# Mutating a minibinder against a MoaD/ThiS family protein

The binder covers a patch of strands and neighbouring loops on a MoaD/ThiS family protein from Streptosporangiales. Leucines and alanines lie among charged side chains here, and the patch runs out along the target's C-terminal tail. The 88-residue minibinder meets it with helices 2 and 3.

Target sequence: MTTFRVSGALLRFTDFQPRLRVADGTVQSAIDELVGRYPGMAEVLYDRNGRLRRTHRFALNGELLTGRFLHLEVGSDDQIDILLAVSGG

Starting binder: PSAREEVEEIIREMEELIEEFAAQLGREDKEAVRRFSQRRGYRGFRAMQEGLEFAERGELTAEQVRRLYDVANRFIAAWERLVDDLDQ

Nothing here is measured; all structures and binding effects come from a structure prediction model. Each candidate is made from the running best, and its mutations are carried forward only if it ranks higher.

## Q38R/Q49N

Problem: What is the net effect on binding when the starting design takes Q38R/Q49N?

Solution: A predicted net gain, and both mutations are kept. On binder helix 2, Arg38 retains the backbone hydrogen bond to target Leu64 and adds a salt bridge to target Glu63. The shorter Asn49 trades glutamine's hydrogen bonds with target Ser7 for bonding to the backbone of target Leu84. Binder Phe45 also gains contact with target Ala85. Neither mutation can be credited alone.

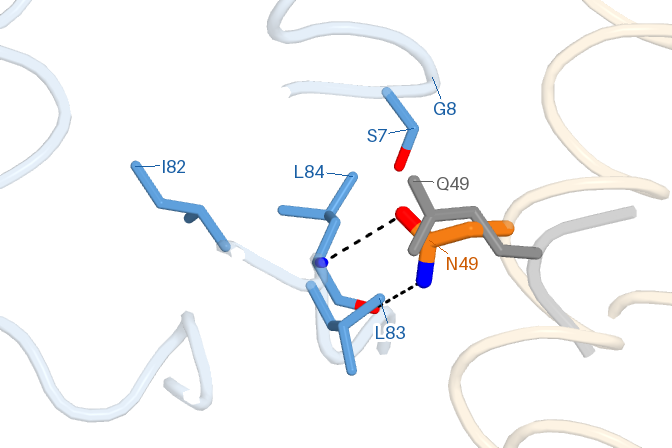
Q49N beside target Ser7, Leu83 and Leu84, with the old side chain gray, the new one orange and target residues blue. The close-ups each come from a single predicted structure, whose polar contacts are dashed; the text counts only contacts that most of the models share.

## G41E

Problem: Does G41E compromise binding relative to the running best?

Solution: Yes, severely, in the prediction. Gly41 on binder helix 2 only grazes target Leu64, and with glutamate the model cannot place the binder confidently. There is probably little room for a charged side chain beside that leucine.

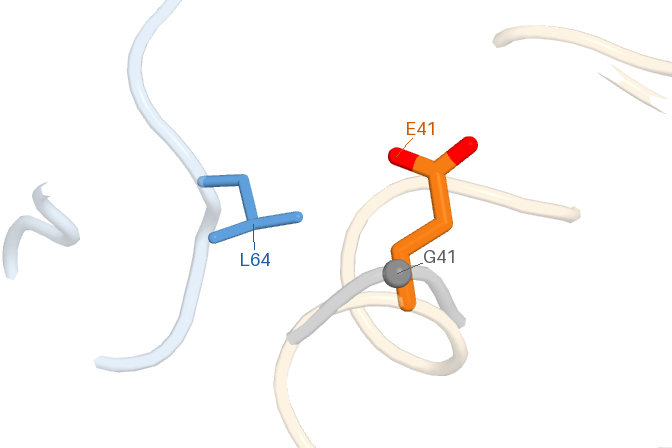
G41E beside target Leu64.

## Y42R

Problem: Is Y42R deleterious to binding of the target?

Solution: Yes, it is predicted to be highly deleterious. Tyr42 on binder helix 2 lies against target Ala59, Gly62, Glu63, Leu64 and Leu83 and hydrogen-bonds to target Asp81. Arginine could in principle pair with that aspartate, yet no reliable complex emerges, suggesting that charge cannot replace the ring's packing.

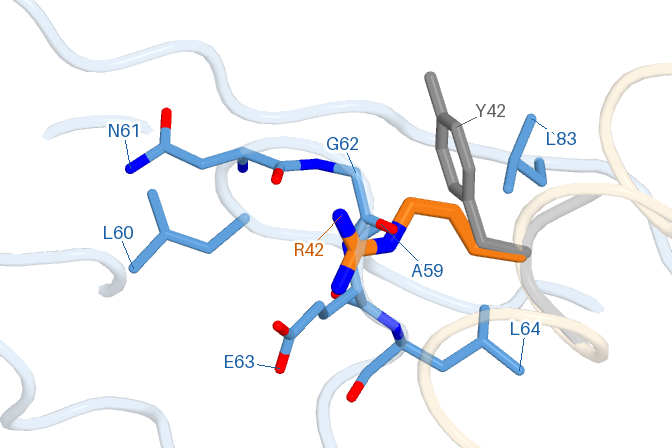
Y42R, overlaid on the earlier pose, near target Ala59, Gly62 and Glu63.

## N49D

Problem: What is the net effect on binding when the running best takes N49D?

Solution: A computed net loss. Binder Asn49 touches target Leu83 and bonds to the backbone of target Leu84, whereas aspartate turns to target Ser7. The two are similar in size, so the likely cost is the added charge or the loss of the amide's hydrogen-bond donor.

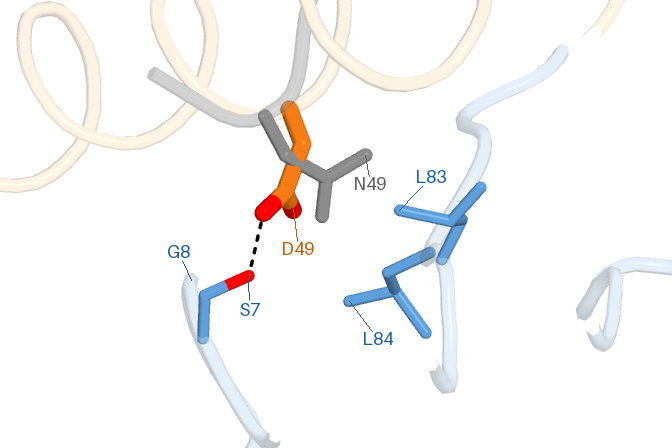
N49D among target Ser7, Gly8, Leu83 and Leu84.

## Y42N/E53Q

Problem: Does Y42N/E53Q compromise binding?

Solution: Yes, predicted binding falls steeply. The binder gives up the Tyr42 ring and the charge of Glu53, a helix 2 residue that hydrogen-bonds to the backbone of target Gly8. The variant's placement is uncertain, and this pair alone cannot tell us how to divide the blame.

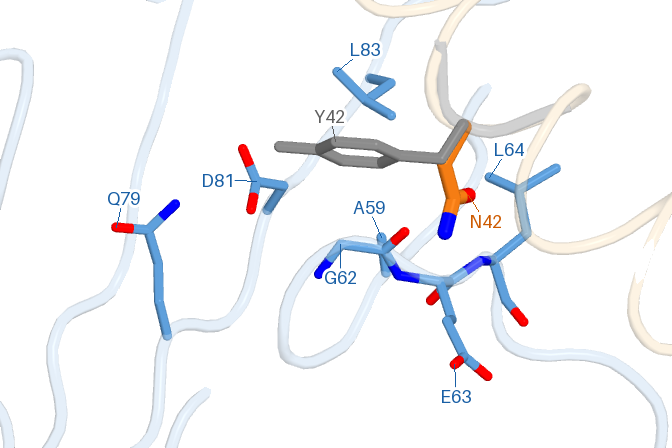
Y42N, overlaid on the earlier pose, near target Ala59, Asp81 and Leu83.

## Y42W

Problem: Is Y42W deleterious to binding?

Solution: Yes, strongly so in the model. Tryptophan keeps binder position 42 aromatic, but yields no dependable docking. It is bulkier than tyrosine and lacks the hydroxyl that can bond to target Asp81, so being aromatic seems insufficient.

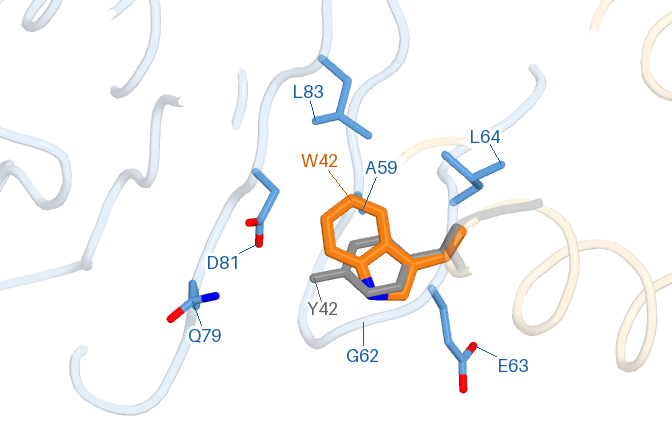
Y42W near target Ala59, Asp81 and Leu83.

## N49G/E53S

Problem: What is the net effect of N49G/E53S on binding?

Solution: A predicted net loss. Binder Gly49 lets go of target Leu83 and Leu84 and merely brushes target Gly8. Binder Ser53 still touches that glycine but lacks glutamate's hydrogen bond to it, and binder Arg46 loses its bond to target Ser7. Both replacements may be too short, though their effects are not separated.

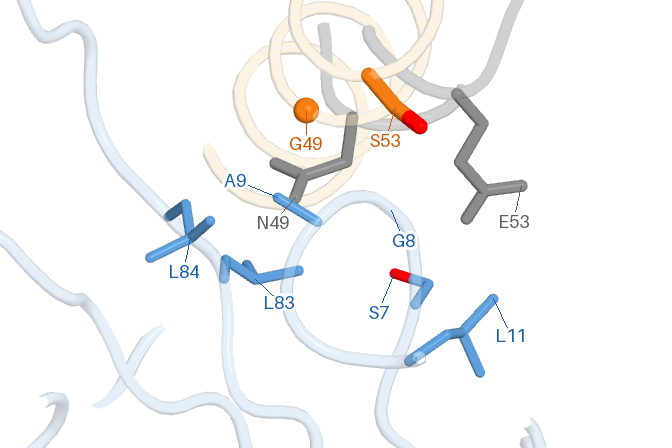
N49G/E53S near target Ser7, Gly8, Leu83 and Leu84.

## Y42N

Problem: Does Y42N by itself compromise binding?

Solution: Yes, the computed loss is large. No trustworthy arrangement appears even with binder Glu53 intact, so this mutation suffices to explain the Y42N/E53Q result. Asparagine can form hydrogen bonds, but probably cannot span the surface that tyrosine covers between target Leu64 and Asp81.

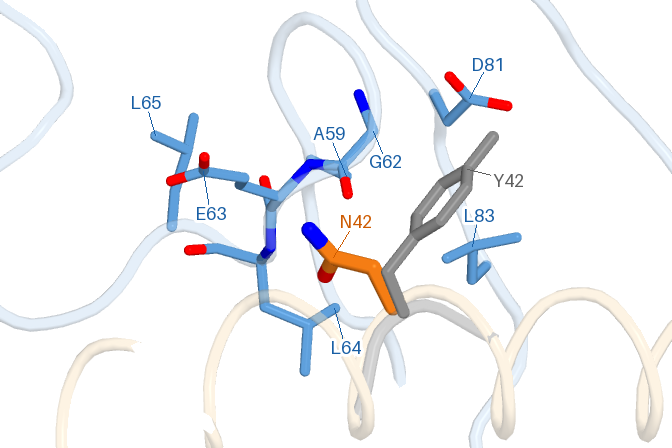
Y42N, overlaid on the earlier pose, near target Leu64, Asp81 and Leu83.

## Y42H

Problem: Is Y42H deleterious to binding of the target?

Solution: Yes, it is predicted to be very harmful. Histidine offers binder position 42 both a ring and polar atoms, yet the model settles on no convincing complex. The smaller ring plausibly cannot pack like tyrosine while also reaching target Asp81.

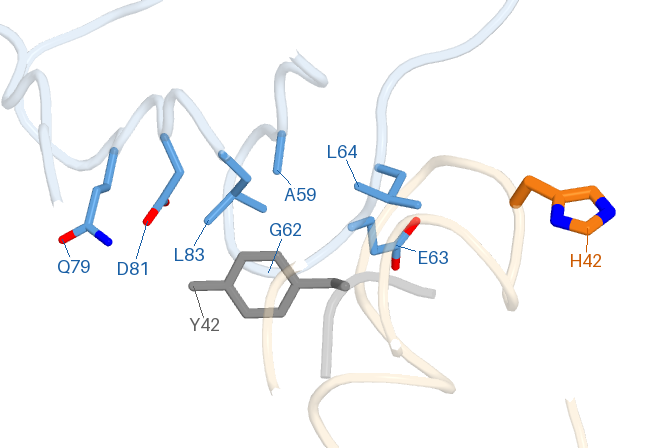
Y42H, overlaid on the earlier pose, near target Ala59, Asp81 and Leu83.

## N73H

Problem: What is the net effect on binding when the running best takes N73H?

Solution: Essentially none is predicted, so asparagine stays. Asn73 on binder helix 3 skims the target's tail from Val86 to Gly89. Histidine rests on target Val86, but binder Phae45 loses contact with target Ala85, and binder Arg46 its bond to target Ser7. These changes may cancel.

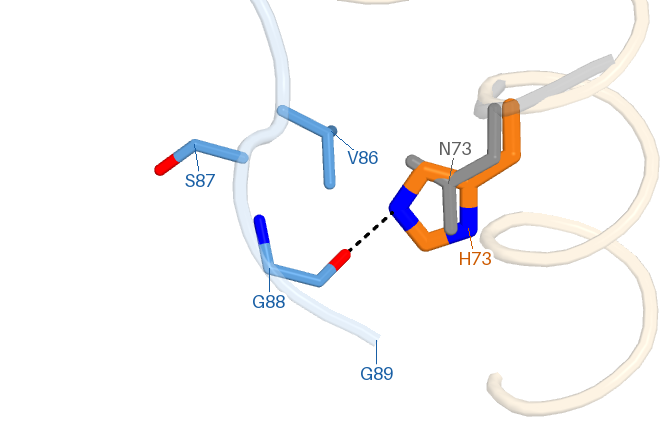
N73H beside target Val86, Ser87, Gly88 and Gly89.

## I76V

Problem: Does I76V compromise binding relative to the running best?

Solution: No, it roughly matches it in the model, and is not adopted. Ile76 on binder helix 3 sits against target Ala85 and Val86, while valine, a carbon smaller, scarcely reaches the latter. The bond from binder Arg46 to target Ser7 also goes. This edge appears to tolerate looser packing.

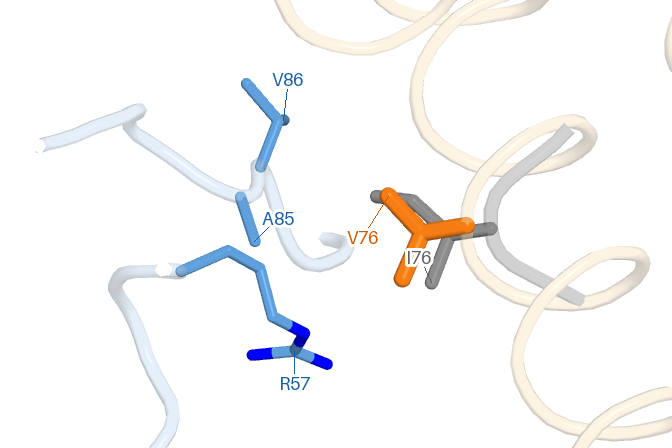
I76V near target Arg57, Ala85 and Val86.

## W79H

Problem: Is W79H deleterious to binding?

Solution: No; it is predicted to be advantageous and joins the running best. Trp79 on binder helix 3 contacts target Arg57 and Leu64, and histidine keeps only the leucine. A smaller, more polar ring may be easier to accommodate here, but the contacts do not explain the gain.

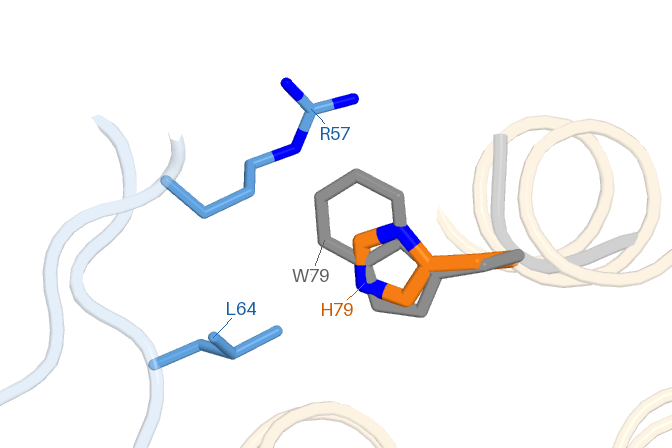
W79H beside target Arg57 and Leu64.

## N49L

Problem: What is the net effect of N49L on binding?

Solution: A large predicted loss. Leucine at binder position 49 might seem a good partner for target Leu83 and Leu84, but it leaves the docking unresolved. Like aspartate and glycine, it lacks a side-chain amide, which points to asparagine's hydrogen bond with the target backbone as the useful feature.

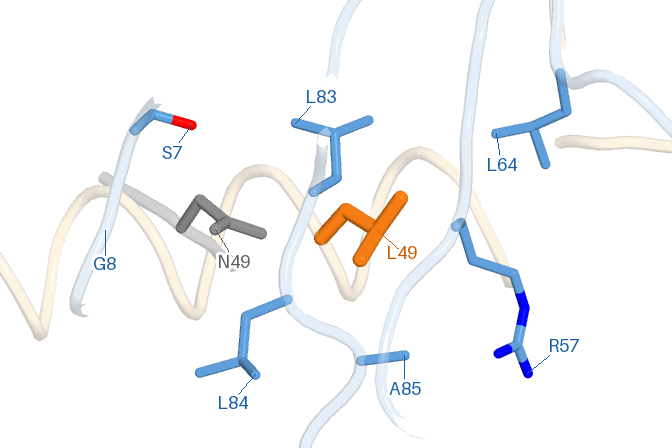
N49L, overlaid on the earlier pose, near target Ser7, Leu83 and Leu84.

## F45I/E53Y

Problem: Does F45I/E53Y compromise binding?

Solution: Yes, modelled binding is much poorer. On binder helix 2, Ile45 keeps phenylalanine's contacts with target Arg57, Leu64 and Leu83, but target Ala85 loses touch with both this position and binder Ile76. Binder Tyr53 spreads over target Gly8, Ala9 and Leu11 without glutamate's hydrogen bond to the backbone. Either mutation, or both, could be responsible.

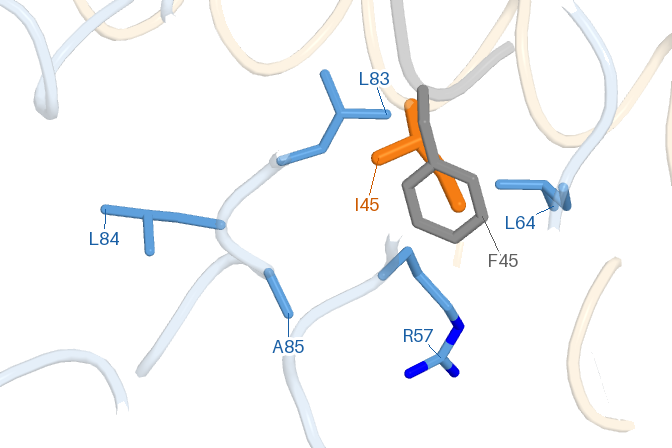
F45I among target Arg57, Leu64, Leu83 and Ala85.

## Y42H/F45I

Problem: Is Y42H/F45I deleterious to binding of the target?

Solution: Yes, severely, by prediction. Both binder rings that helix 2 lays against target Leu64 and Leu83 are replaced, and no credible complex results. Y42H alone does comparable damage in an earlier background, so we learn little about isoleucine.

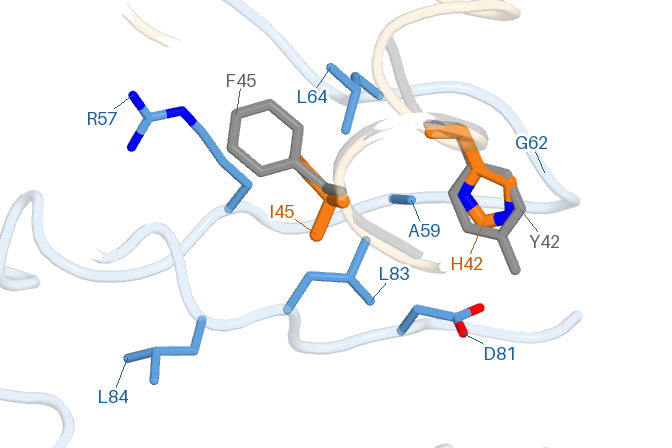
Y42H/F45I, overlaid on the earlier pose, near target Arg57, Leu64, Asp81 and Leu83.

## F45P

Problem: What is the net effect on binding when the running best takes F45P?

Solution: A heavy computed loss. Binder Phe45 nestles among target Arg57, Leu64, Leu83 and Ala85, and with proline the binder has no well-defined placement. Proline lacks the backbone NH that a helix needs, so it probably distorts helix 2 as well as removing packing.

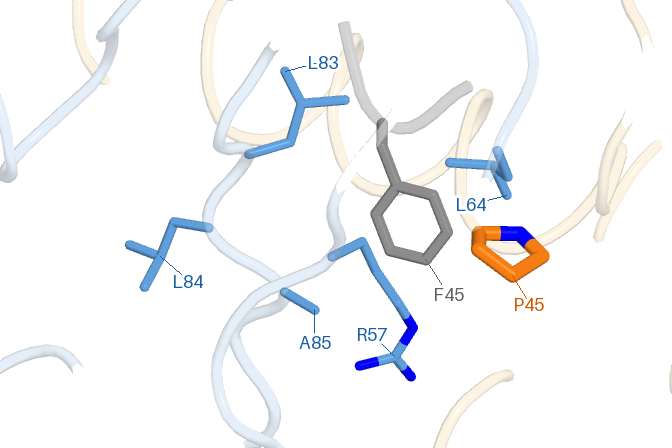
F45P, overlaid on the earlier pose, near target Arg57, Leu64 and Leu83.

## F45L

Problem: Does F45L compromise binding relative to the running best?

Solution: No, it is a predicted improvement and is carried forward. Binder Leu45 holds on to target Arg57, Leu64 and Leu83 but not Ala85, and binder Glu80 loses its salt bridge to target Arg57. Those contacts do not account for the gain. Leucine suits a helix better than β-branched isoleucine or proline and may fit more easily than phenylalanine, although isoleucine has only appeared alongside other mutations.

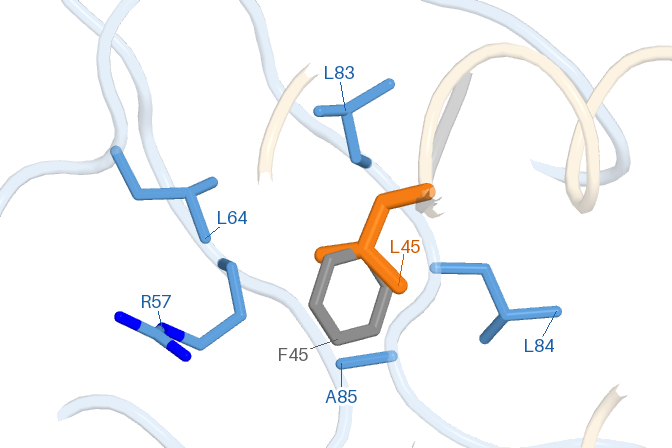
F45L among target Arg57, Leu64, Leu83 and Ala85.

## R39S/Y69K

Problem: Is R39S/Y69K deleterious to binding?

Solution: Yes, the expected loss is large. Arg39 on binder helix 2 forms a salt bridge with target Glu63, whereas serine only grazes target Gly62. Tyr69 on binder helix 3 rests on target Gly89, whereas lysine just brushes target Ser87. Lost charge pairing and lost tail packing are both plausible causes.

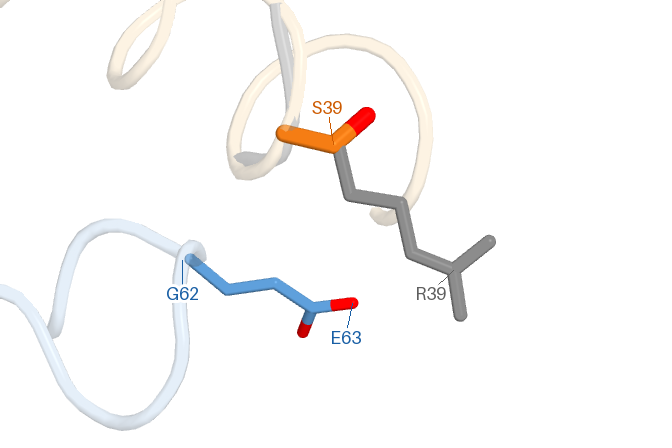
R39S beside target Gly62 and Glu63.

## Y42R with W79H/F45L in place

Problem: What is the net effect of Y42R now that the running best carries W79H/F45L?

Solution: Again a large predicted loss. Binder Tyr42 here hydrogen-bonds to target Arg5 as well as Asp81, on top of its broad packing. Arginine once more leaves the complex uncertain, so the gains elsewhere apparently do not ease the dependence on tyrosine.

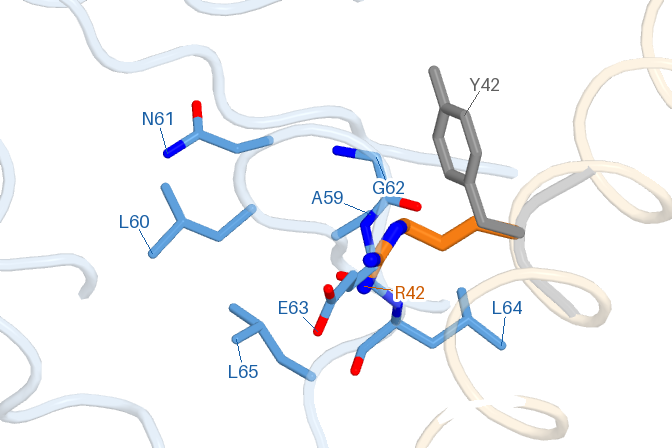
Y42R, overlaid on the earlier pose, near target Ala59, Gly62, Glu63 and Leu64.

## The resulting design

The overall best is Q38R/F45L/Q49N/W79H. It is predicted to bind far better than the starting design, and its interface is modelled with confidence.

Final sequence: PSAREEVEEIIREMEELIEEFAAQLGREDKEAVRRFSRRRGYRGLRAMNEGLEFAERGELTAEQVRRLYDVANRFIAAHERLVDDLDQ

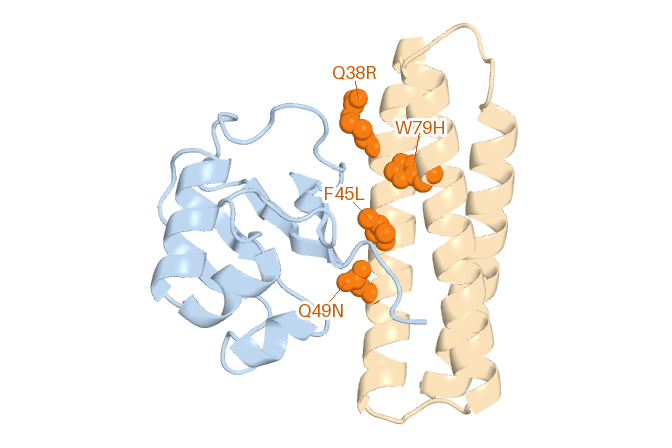
The whole final complex, with the target pale blue, the binder pale orange and the side chains that differ from the start as orange spheres.

## What this target wants from a binder

The predictions favor an interface carried by binder helix 2, above all by tyrosine at position 42, which covers target Ala59, Leu64 and Leu83 while bonding to target Arg5 and Asp81. They prefer leucine at binder position 45, against the same target leucines, and asparagine at 49, where an amide can reach the backbone of target Leu84.

Around that core, the favored design has binder Arg38 and Arg39 paired with target Glu63, and binder Glu53 bonded to the backbone of target Gly8, although none of these positions is varied alone. On binder helix 3, histidine is favored over tryptophan at 79. Binder Tyr69, Asn73 and Ile76 meet the target's tail, and the last two tolerate histidine and valine respectively.

The predictions disfavor arginine, tryptophan, asparagine or histidine at binder position 42, glutamate in place of Gly41, proline at 45, and aspartate or leucine at 49. They also disfavor the pairs N49G/E53S, F45I/E53Y and R39S/Y69K, each of which gives up hydrogen bonding or charge pairing with the target.